An antibody Fv against a DUF6985 protein

The binder covered a surface built largely from strands, bordered by loops and helical segments, on a DUF6985 domain-containing protein from Bacillota. Methionine, leucine and aromatic side chains lay there among lysines and acidic residues. All structures and binding effects described here were computed rather than measured.

Target: MNKQKIKIWGRSFDLPVMIKEYDNNGATDVQKDACSKMGDGSILWDSSKDGVEKYIIKNGLKENGIKEVDNIFKYVMPKSIYIPQTSKRTVGILCDYKFDKEHGLAIVFENEKYKKVGLEDIII

Starting Fv: VH: EVQLLESGGGLVQPGGSLRLSCAASGFTISRYIMNWVRQAPGKGLEWVSSIIILVGMIYYADSVKGRFTISRDNSKNTLYLQMNSLRAEDTAVYYCAGKDVFGNRTVWGQGTTVTVSS VL: DIQMTQSPSSLSASVGDRVTITCRSSQRDLHHVNWYQQKPGKAPKLLIFVVDWLQSGVPSRFRGSGSETDFTLTISGLQPEDSATYYCQQDYDFPYTFGGGTKVEIK

Predicted starting complex, target first:
């Protein structure tokens, strides 16, 4: 499986890259460009940290009386990179998520900027 | 609620062919990594093949490459395993299993038995 | 390929005992290791996923743990219905691989 090494929130991962394809046509130019521009991307990936922490607090930690994230990896663990077939350069980091183990979490980046985080169905 | 149902197992001579089916209900396979796992009599579990349906990526164990073909029909919500050039060592119970690509939802079928014997 | 070396191959224990099954991977830093229980004539049943997450409906006496290359399944307070063969499995990288299995007998 094709893997991309990334550094996110101070930790390195070697993640499989899943590129959405229709039939045997391969990746589109937009998808190839997204791959090229993401690089190892530590500044890009780290830009998501505040958004993800706010999501964890709002949607998970309040039920447990916890108001701050001391170690983001207690709650969110990157597992793969997903590149949908869209009109914009889009990269998702798919994660295991402690507060929804069944559905997981997607961190969405568009045109090399953090866009949003949420449960799986937010990625286009 | 969610189920996988394998079918198509049977007795076949060495060198023969057999096609296994795995019908899914209660969920849509399109978001899943679908797998074939087999177990020879008295032996452990052995991964055979996977398809990441959302992205069309396919993987095979070395022991079956060139002989087995994994495929799917999304409109029928069904996974297939075409087994050609069968050998005695392919004798096993074949399980269909799925794992959600985005999460960790997991489902297993009950298996279908393939016997390769003269 | 990632090898999963499971030990012991079998064990015999009494109701109420604490048993530990270990699995060692040939590759460091696996984040996805699963544990399955299989009874004769039945499909494998998922107990633990993502190293230490308990599957819904599985009794809390089952516990997964591990890091880097060493992973364990612990059964605290062994019950008669826990007589089965247990498998570790990595689904971190293809090809997926299973450990050789551990047969647990109650005596």
């Amino acid at each position: 499986m094709n893997k991309q090494k990334i550094k996110i929130w101070g930790r390195s991962f070697d993640l499989p890259v899943m590129i959405k394809e229709y039939d045997n046509n391969g990746a589109t130019d937009v998808q190839k460009d997204a791959c090229s521009k993401m690089g190892d991307g530590s500044i890009l990936w780290d830009s998501s940290k505040d958004g993800v922490e706010k999501y964890i607090i709002k949607n998970g930690l309040k039920e447990n009386g916890i108001k701050e994230v001391d170690n983001i990896f207690k709650y969110v663990m990157p597992k793969s990179i997903y590149i949908p077939q869209t009109s914009k350069r889009t990269v998702g980091i798919l994660c295991d998520y402690k507060f929804d183990k069944e559905h997981g979490l997607a961190i969405v980046f568009e045109n090399e900027k953090y866009k949003k985080v949420g449960l799986e169905d937010i990625i286009i | 609620e969610v189920q996988l149902l394998e079918s198509g197992g049977g007795l076949v001579q060495p060198g023969g062919s057999l096609r296994l089916s795995c019908a899914a209900s209660g969920f849509t396979i399109s978001r899943y990594i679908m797998n074939w796992v087999r177990q020879a009599p008295g032996k452990g579990l052995e991964w055979v093949s996977s398809i990441i349906i959302l992205v069309g990526m396919i993987y095979y164990a070395d022991s079956v490459k060139g002989r087995f073909t994994i495929s799917r029909d999304n409109s029928k919500n069904t996974l297939y395993l075409q087994m050609n050039s069968l050998r005695a060592e392919d004798t096993a119970v074949y399980y269909c299993a799925g794992k959600d690509v985005f999460g960790n939802r997991t489902v297993w079928g009950q298996g279908t038995t393939v016997t390769v014997s003269s | 390929d990632i090898q999963m070396t499971q030990s012991p191959s079998s064990l015999s224990a009494s109701v109420g005992d604490r048993v530990t099954i270990t699995c060692r991977s040939s590759q460091r830093d696996l984040h996805h290791v699963n544990w399955y229980q299989q009874k004769p004539g039945k499909a494998p049943k998922l107990l633990i996923f993502v190293v230490d997450w308990l599957q819904s409906g599985v009794p809390s006496r089952f516990r997964g743990s591990g890091s880097e290359t060493d992973f364990t399944l612990t059964i605290s307070g062994l019950q008669p219905e826990d007589s089965a063969t247990y498998y570790c499995q990595q689904d971190y990288d293809f090809p997926y691989t299973f450990g050789g299995g551990t047969k647990v007998e109650i005596k």

HC and LC mark the binder's heavy and light chains, each numbered sequentially. Every mutant was built on and compared with the reference, the best design up to that point.

The first mutant, HC Val101Tyr, altered a CDR-H3 residue that packed against target Met18. Predicted binding was reduced. No reliable pose emerged, so the new contacts were unknown, but an aromatic ring may have needed more room than valine's site offered.

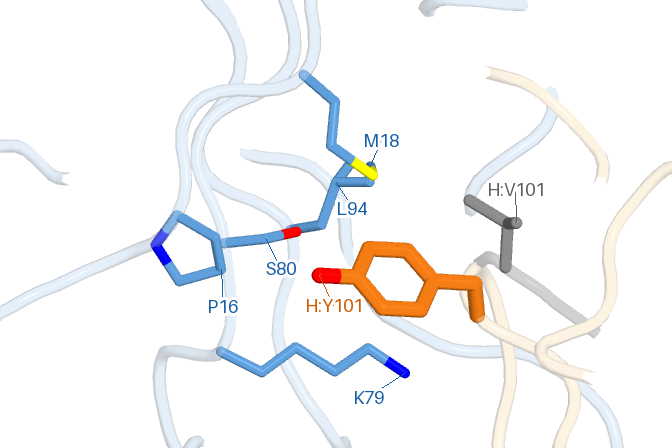
HC Val101Tyr near target Met18, Lys79 and Leu94, with the old side chain gray, the new one orange and target residues blue. Dashes in these pictures mark polar contacts in a single prediction; a bond that most other predictions lack is treated as absent in the text.

LC Val50Tyr replaced a CDR-L2 valine resting against target Asp96. The change was predicted to destabilize the complex severely. The mutant could not be placed with confidence, perhaps because the larger side chain crowded the target.

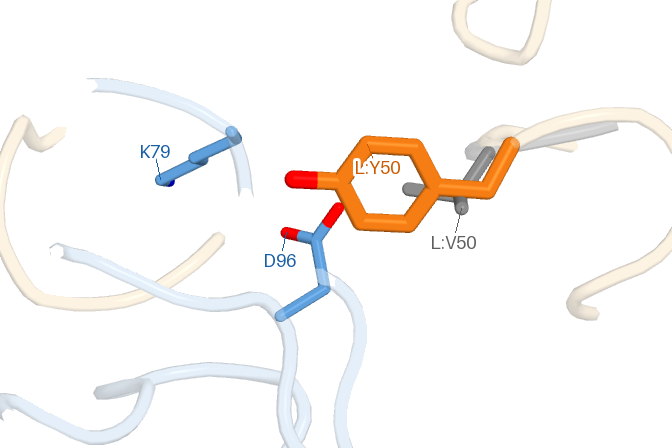
LC Val50Tyr laid onto the reference pose, with target Lys79 and Asp96.

LC Tyr92Phe removed the hydroxyl from a CDR-L3 residue that only grazed target Lys3 and Asp14. Predicted binding was essentially unchanged, and the reference was kept. Phenylalanine brushed the same pair, while LC Trp53 gained contact with target Met77. The hydroxyl apparently contributed little.

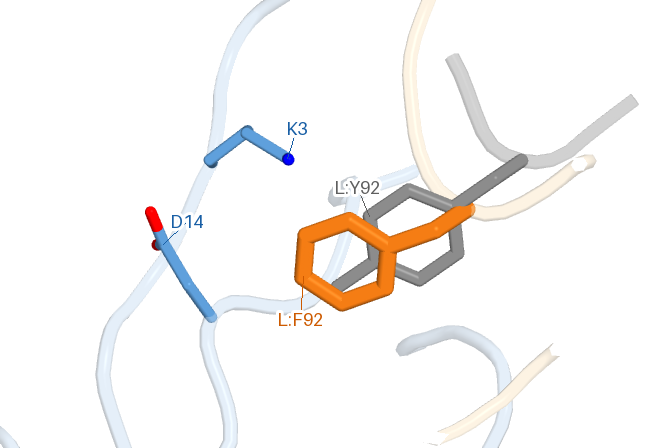
LC Tyr92Phe with target Lys3 and Asp14.

In CDR-L1, LC His31Glu changed a residue lying against target Phe13. The modelled interaction got weaker. Glutamate still met Phe13, and LC Trp53 again reached target Met77, so no lost contact explained the result. A carboxylate may have been costly to shield from water beside this nonpolar patch.

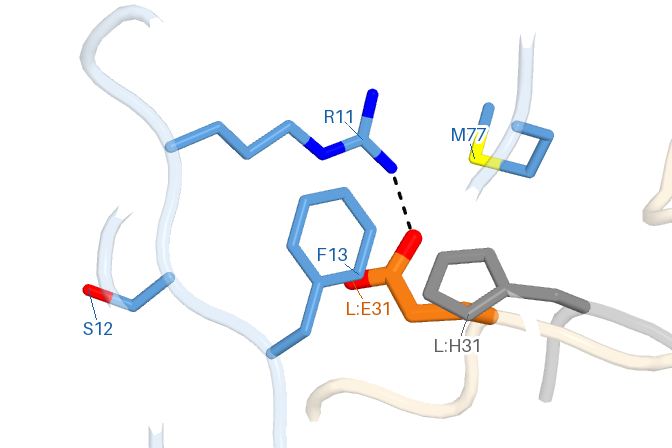
LC His31Glu with target Arg11, Ser12, Phe13 and Met77.

LC Val50Leu returned to the valine against target Asp96. The predicted effect was strongly negative. As with tyrosine, no dependable pose was found. Leucine adds just one carbon and branches farther from the backbone, which suggested a site with very little spare room.

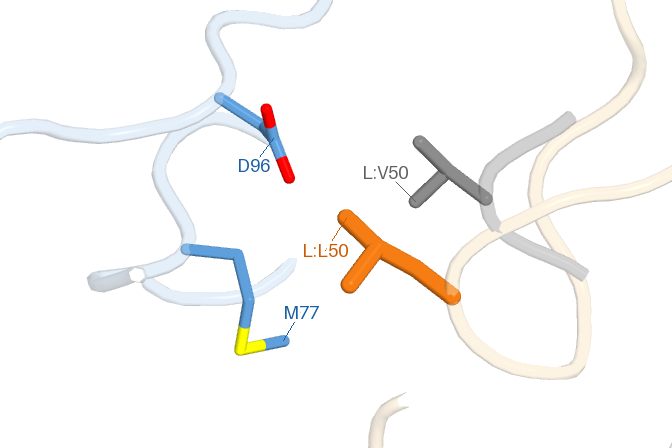
LC Val50Leu with target Met77 and Asp96.

HC Arg105Asn shortened and neutralized a CDR-H3 side chain that leaned on target Glu102. Predicted binding stayed about level, and the change was not adopted. Asparagine kept that contact, so arginine's length and charge seemed dispensable in this design.

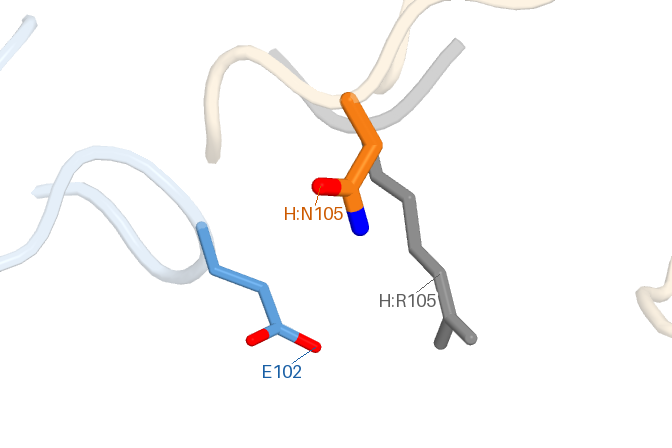
HC Arg105Asn with target Glu102.

HC Val101Trp put tryptophan in place of the valine touching target Met18. It was predicted to impair binding greatly. Again the pose was uncertain. Tryptophan fared worse than the smaller tyrosine, as would be expected if space were limiting.

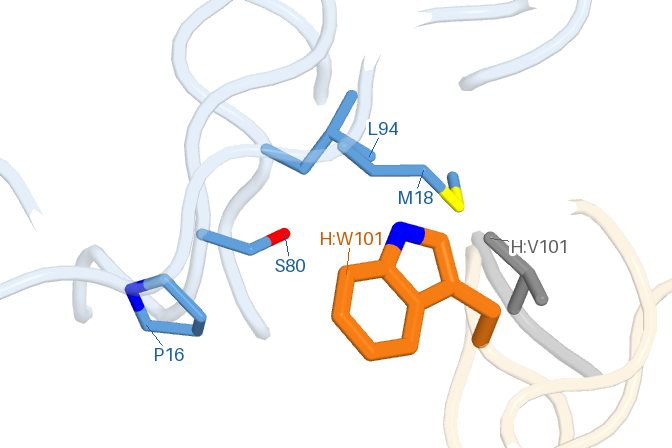
HC Val101Trp with target Pro16, Met18, Ser80 and Leu94.

LC Tyr92Leu exchanged the ring that skimmed target Lys3 and Asp14 for an aliphatic side chain. Predicted binding was improved, and this mutant became the reference. Leucine only brushed target Met1 and Lys3, too little to explain the gain. Since phenylalanine had made no difference, losing the ring may have helped the loop settle.

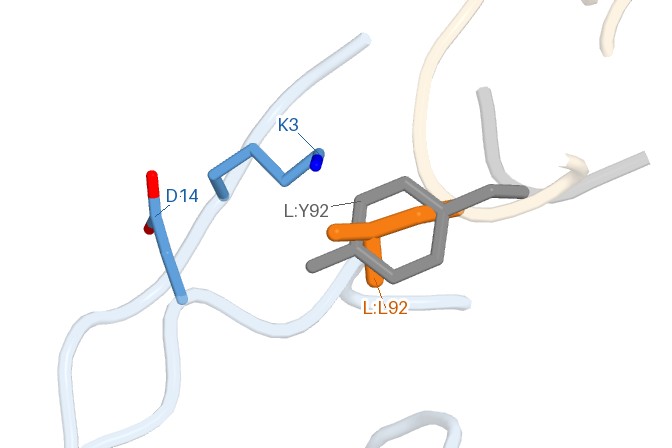
LC Tyr92Leu with target Lys3 and Asp14.

HC Gly103Leu added a side chain where the CDR-H3 backbone hydrogen-bonded to target Lys79. The predicted effect was negative. Leucine lay against target His103, the Lys79 bond disappeared and the binder shifted. HC Asn104 traded one hydrogen bond to the target Lys101 backbone for another and, like LC Phe49, gained contact with target Glu102. However, target Glu120 lost its salt bridge to HC Arg31 and its packing with HC Phe102. Glycine's small size or backbone freedom probably let the loop sit properly.

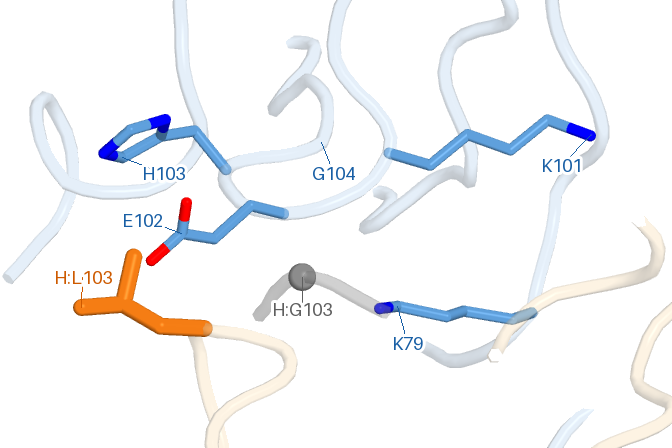
HC Gly103Leu with target Lys79, Lys101, Glu102, His103 and Gly104.

HC Asp100His replaced a CDR-H3 aspartate that lightly touched target Lys79 and Glu102 and, in the starting design, had sat near the like charge of target Glu120. The modelled interaction got much stronger, making this the new reference. Histidine itself only skimmed Lys79 and Glu120. HC Arg31 gained target Ile124, HC Phe102 exchanged target Tyr82 for Ile123, and HC Lys99 came near Lys79. HC Leu54 lost its packing with target Lys20, and HC Arg105 a salt bridge to Glu102. The likeliest benefit was removal of a negative charge from an acidic neighborhood.

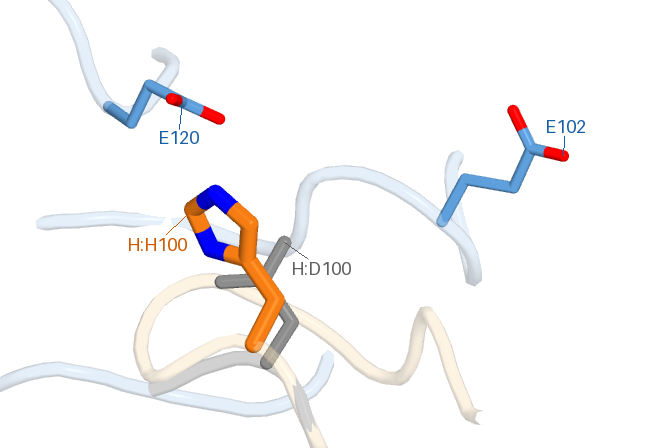
HC Asp100His with target Glu102 and Glu120.

HC Phe102Leu altered the CDR-H3 residue packed against target Leu94, Glu120, Ile123 and Ile124. It was predicted to stabilize the complex and was carried into the reference. Leucine kept Leu94 and Glu120 but swapped the isoleucines for target Gly104 and Leu105. HC His100 now hydrogen-bonded to Glu120, HC Arg31 bonded to the Ile124 backbone, and LC Asp91 formed a salt bridge with target Lys79, although HC Gly103 lost its bond to that lysine. The smaller, branched side chain probably fitted better and let its neighbors close in.

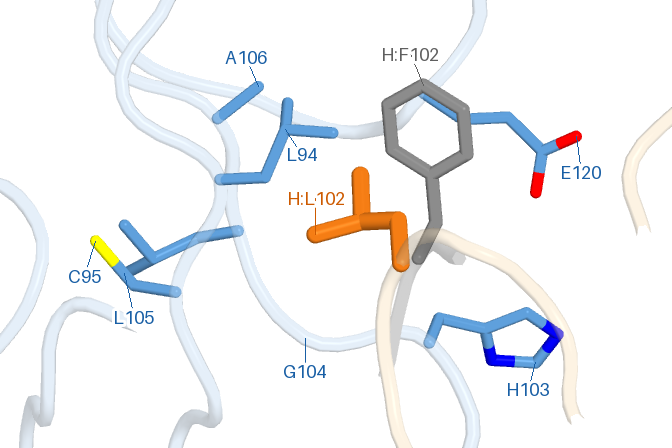
HC Phe102Leu with target Leu94, Gly104, Leu105 and Glu120.

HC Lys99Arg changed a CDR-H3 lysine lying near the like charge of target Lys79. The predicted effect was neutral, so the reference stood. Arginine packed against Lys79 and formed a salt bridge with target Asp96, while LC Asp93 gained packing with target Lys3. Continuing repulsion from Lys79 may have offset these additions.

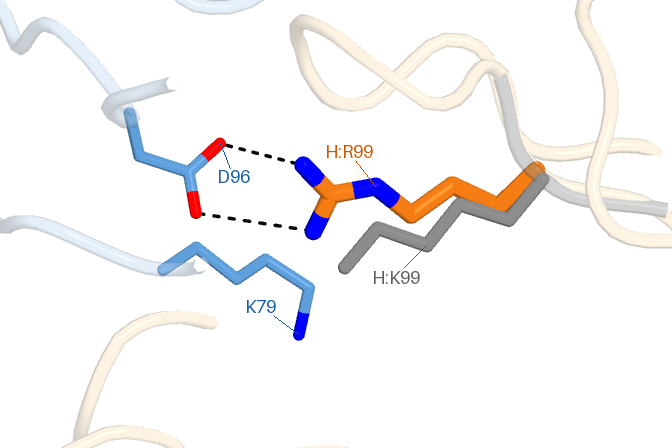
HC Lys99Arg with target Lys79 and Asp96.

HC Arg31Pro removed a CDR-H1 arginine that formed salt bridges with target Glu120 and Asp121, packed against Glu120 and Ile124, and hydrogen-bonded to the Ile124 backbone. Predicted binding hardly moved, and arginine was retained. Proline made no lasting target contact, though HC Val101 gained target Leu94. The contacts did not account for this tolerance, but salt bridges often yield little net benefit because both charges must shed water.

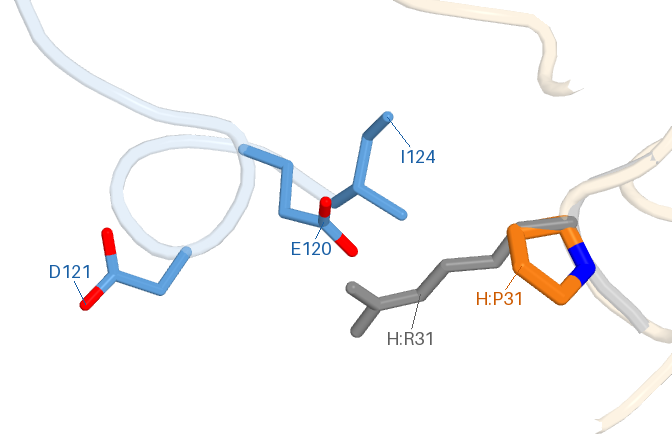
HC Arg31Pro with target Glu120, Asp121 and Ile124.

LC His31Arg replaced a histidine that by now touched target Phe13 and Met77 and hydrogen-bonded to the target Pro78 backbone. Predicted binding was about the same, leaving the reference in place. Arginine kept Met77 but lay against the like-charged target Arg11, while LC His32 took over the Pro78 bond. That handover may have compensated, and the site seemed to tolerate a positive charge better than the negative one tried earlier.

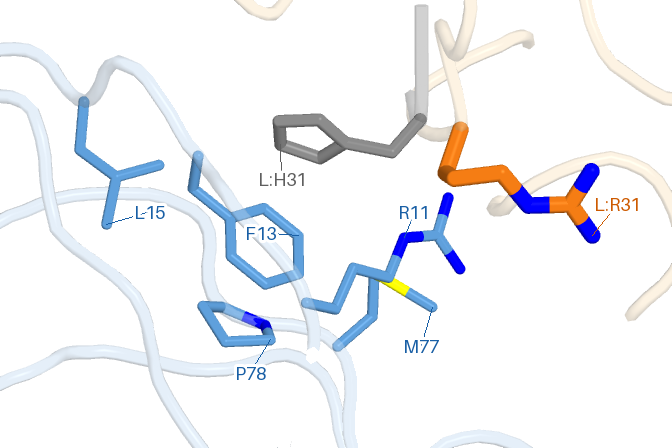
LC His31Arg with target Arg11, Phe13, Met77 and Pro78.

The best design overall combined HC Asp100His/Phe102Leu with LC Tyr92Leu. Its predicted binding was greatly improved over the start, and its interface was modelled with confidence.

Final Fv: VH: EVQLLESGGGLVQPGGSLRLSCAASGFTISRYIMNWVRQAPGKGLEWVSSIIILVGMIYYADSVKGRFTISRDNSKNTLYLQMNSLRAEDTAVYYCAGKHVLGNRTVWGQGTTVTVSS VL: DIQMTQSPSSLSASVGDRVTITCRSSQRDLHHVNWYQQKPGKAPKLLIFVVDWLQSGVPSRFRGSGSETDFTLTISGLQPEDSATYYCQQDLDFPYTFGGGTKVEIK

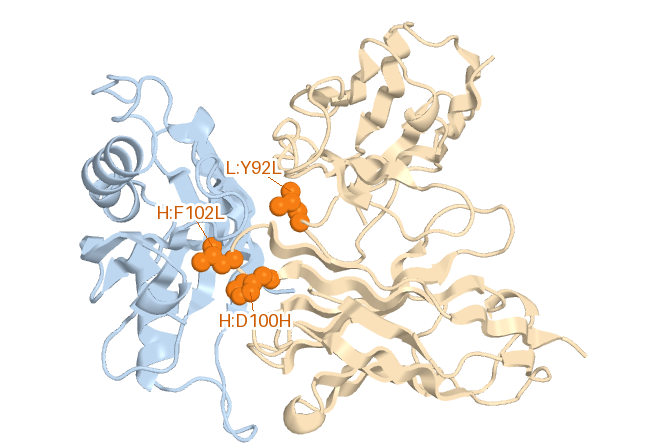
The final complex, with the target pale blue, the binder pale orange and side chains differing from the start as orange spheres.

For this target, the predictions favored compact side chains at the close contacts: valine at HC 101 against target Met18, valine at LC 50 against target Met77 and Asp96, leucine at HC 102 against target Leu94 and Leu105, and glycine at HC 103. They preferred histidine to aspartate at HC 100 beside target Glu120, and leucine to an aromatic ring at LC 92. HC Leu54 and Val55 near target Tyr82, and LC His32 and Trp53 at target Asp96, also carried the modelled interface but were never varied. Making or removing salt bridges at HC 99 and HC 31 mattered little. The predictions argued against extra bulk at HC 101, HC 103 and LC 50, and against acidic side chains at HC 100 and LC 31.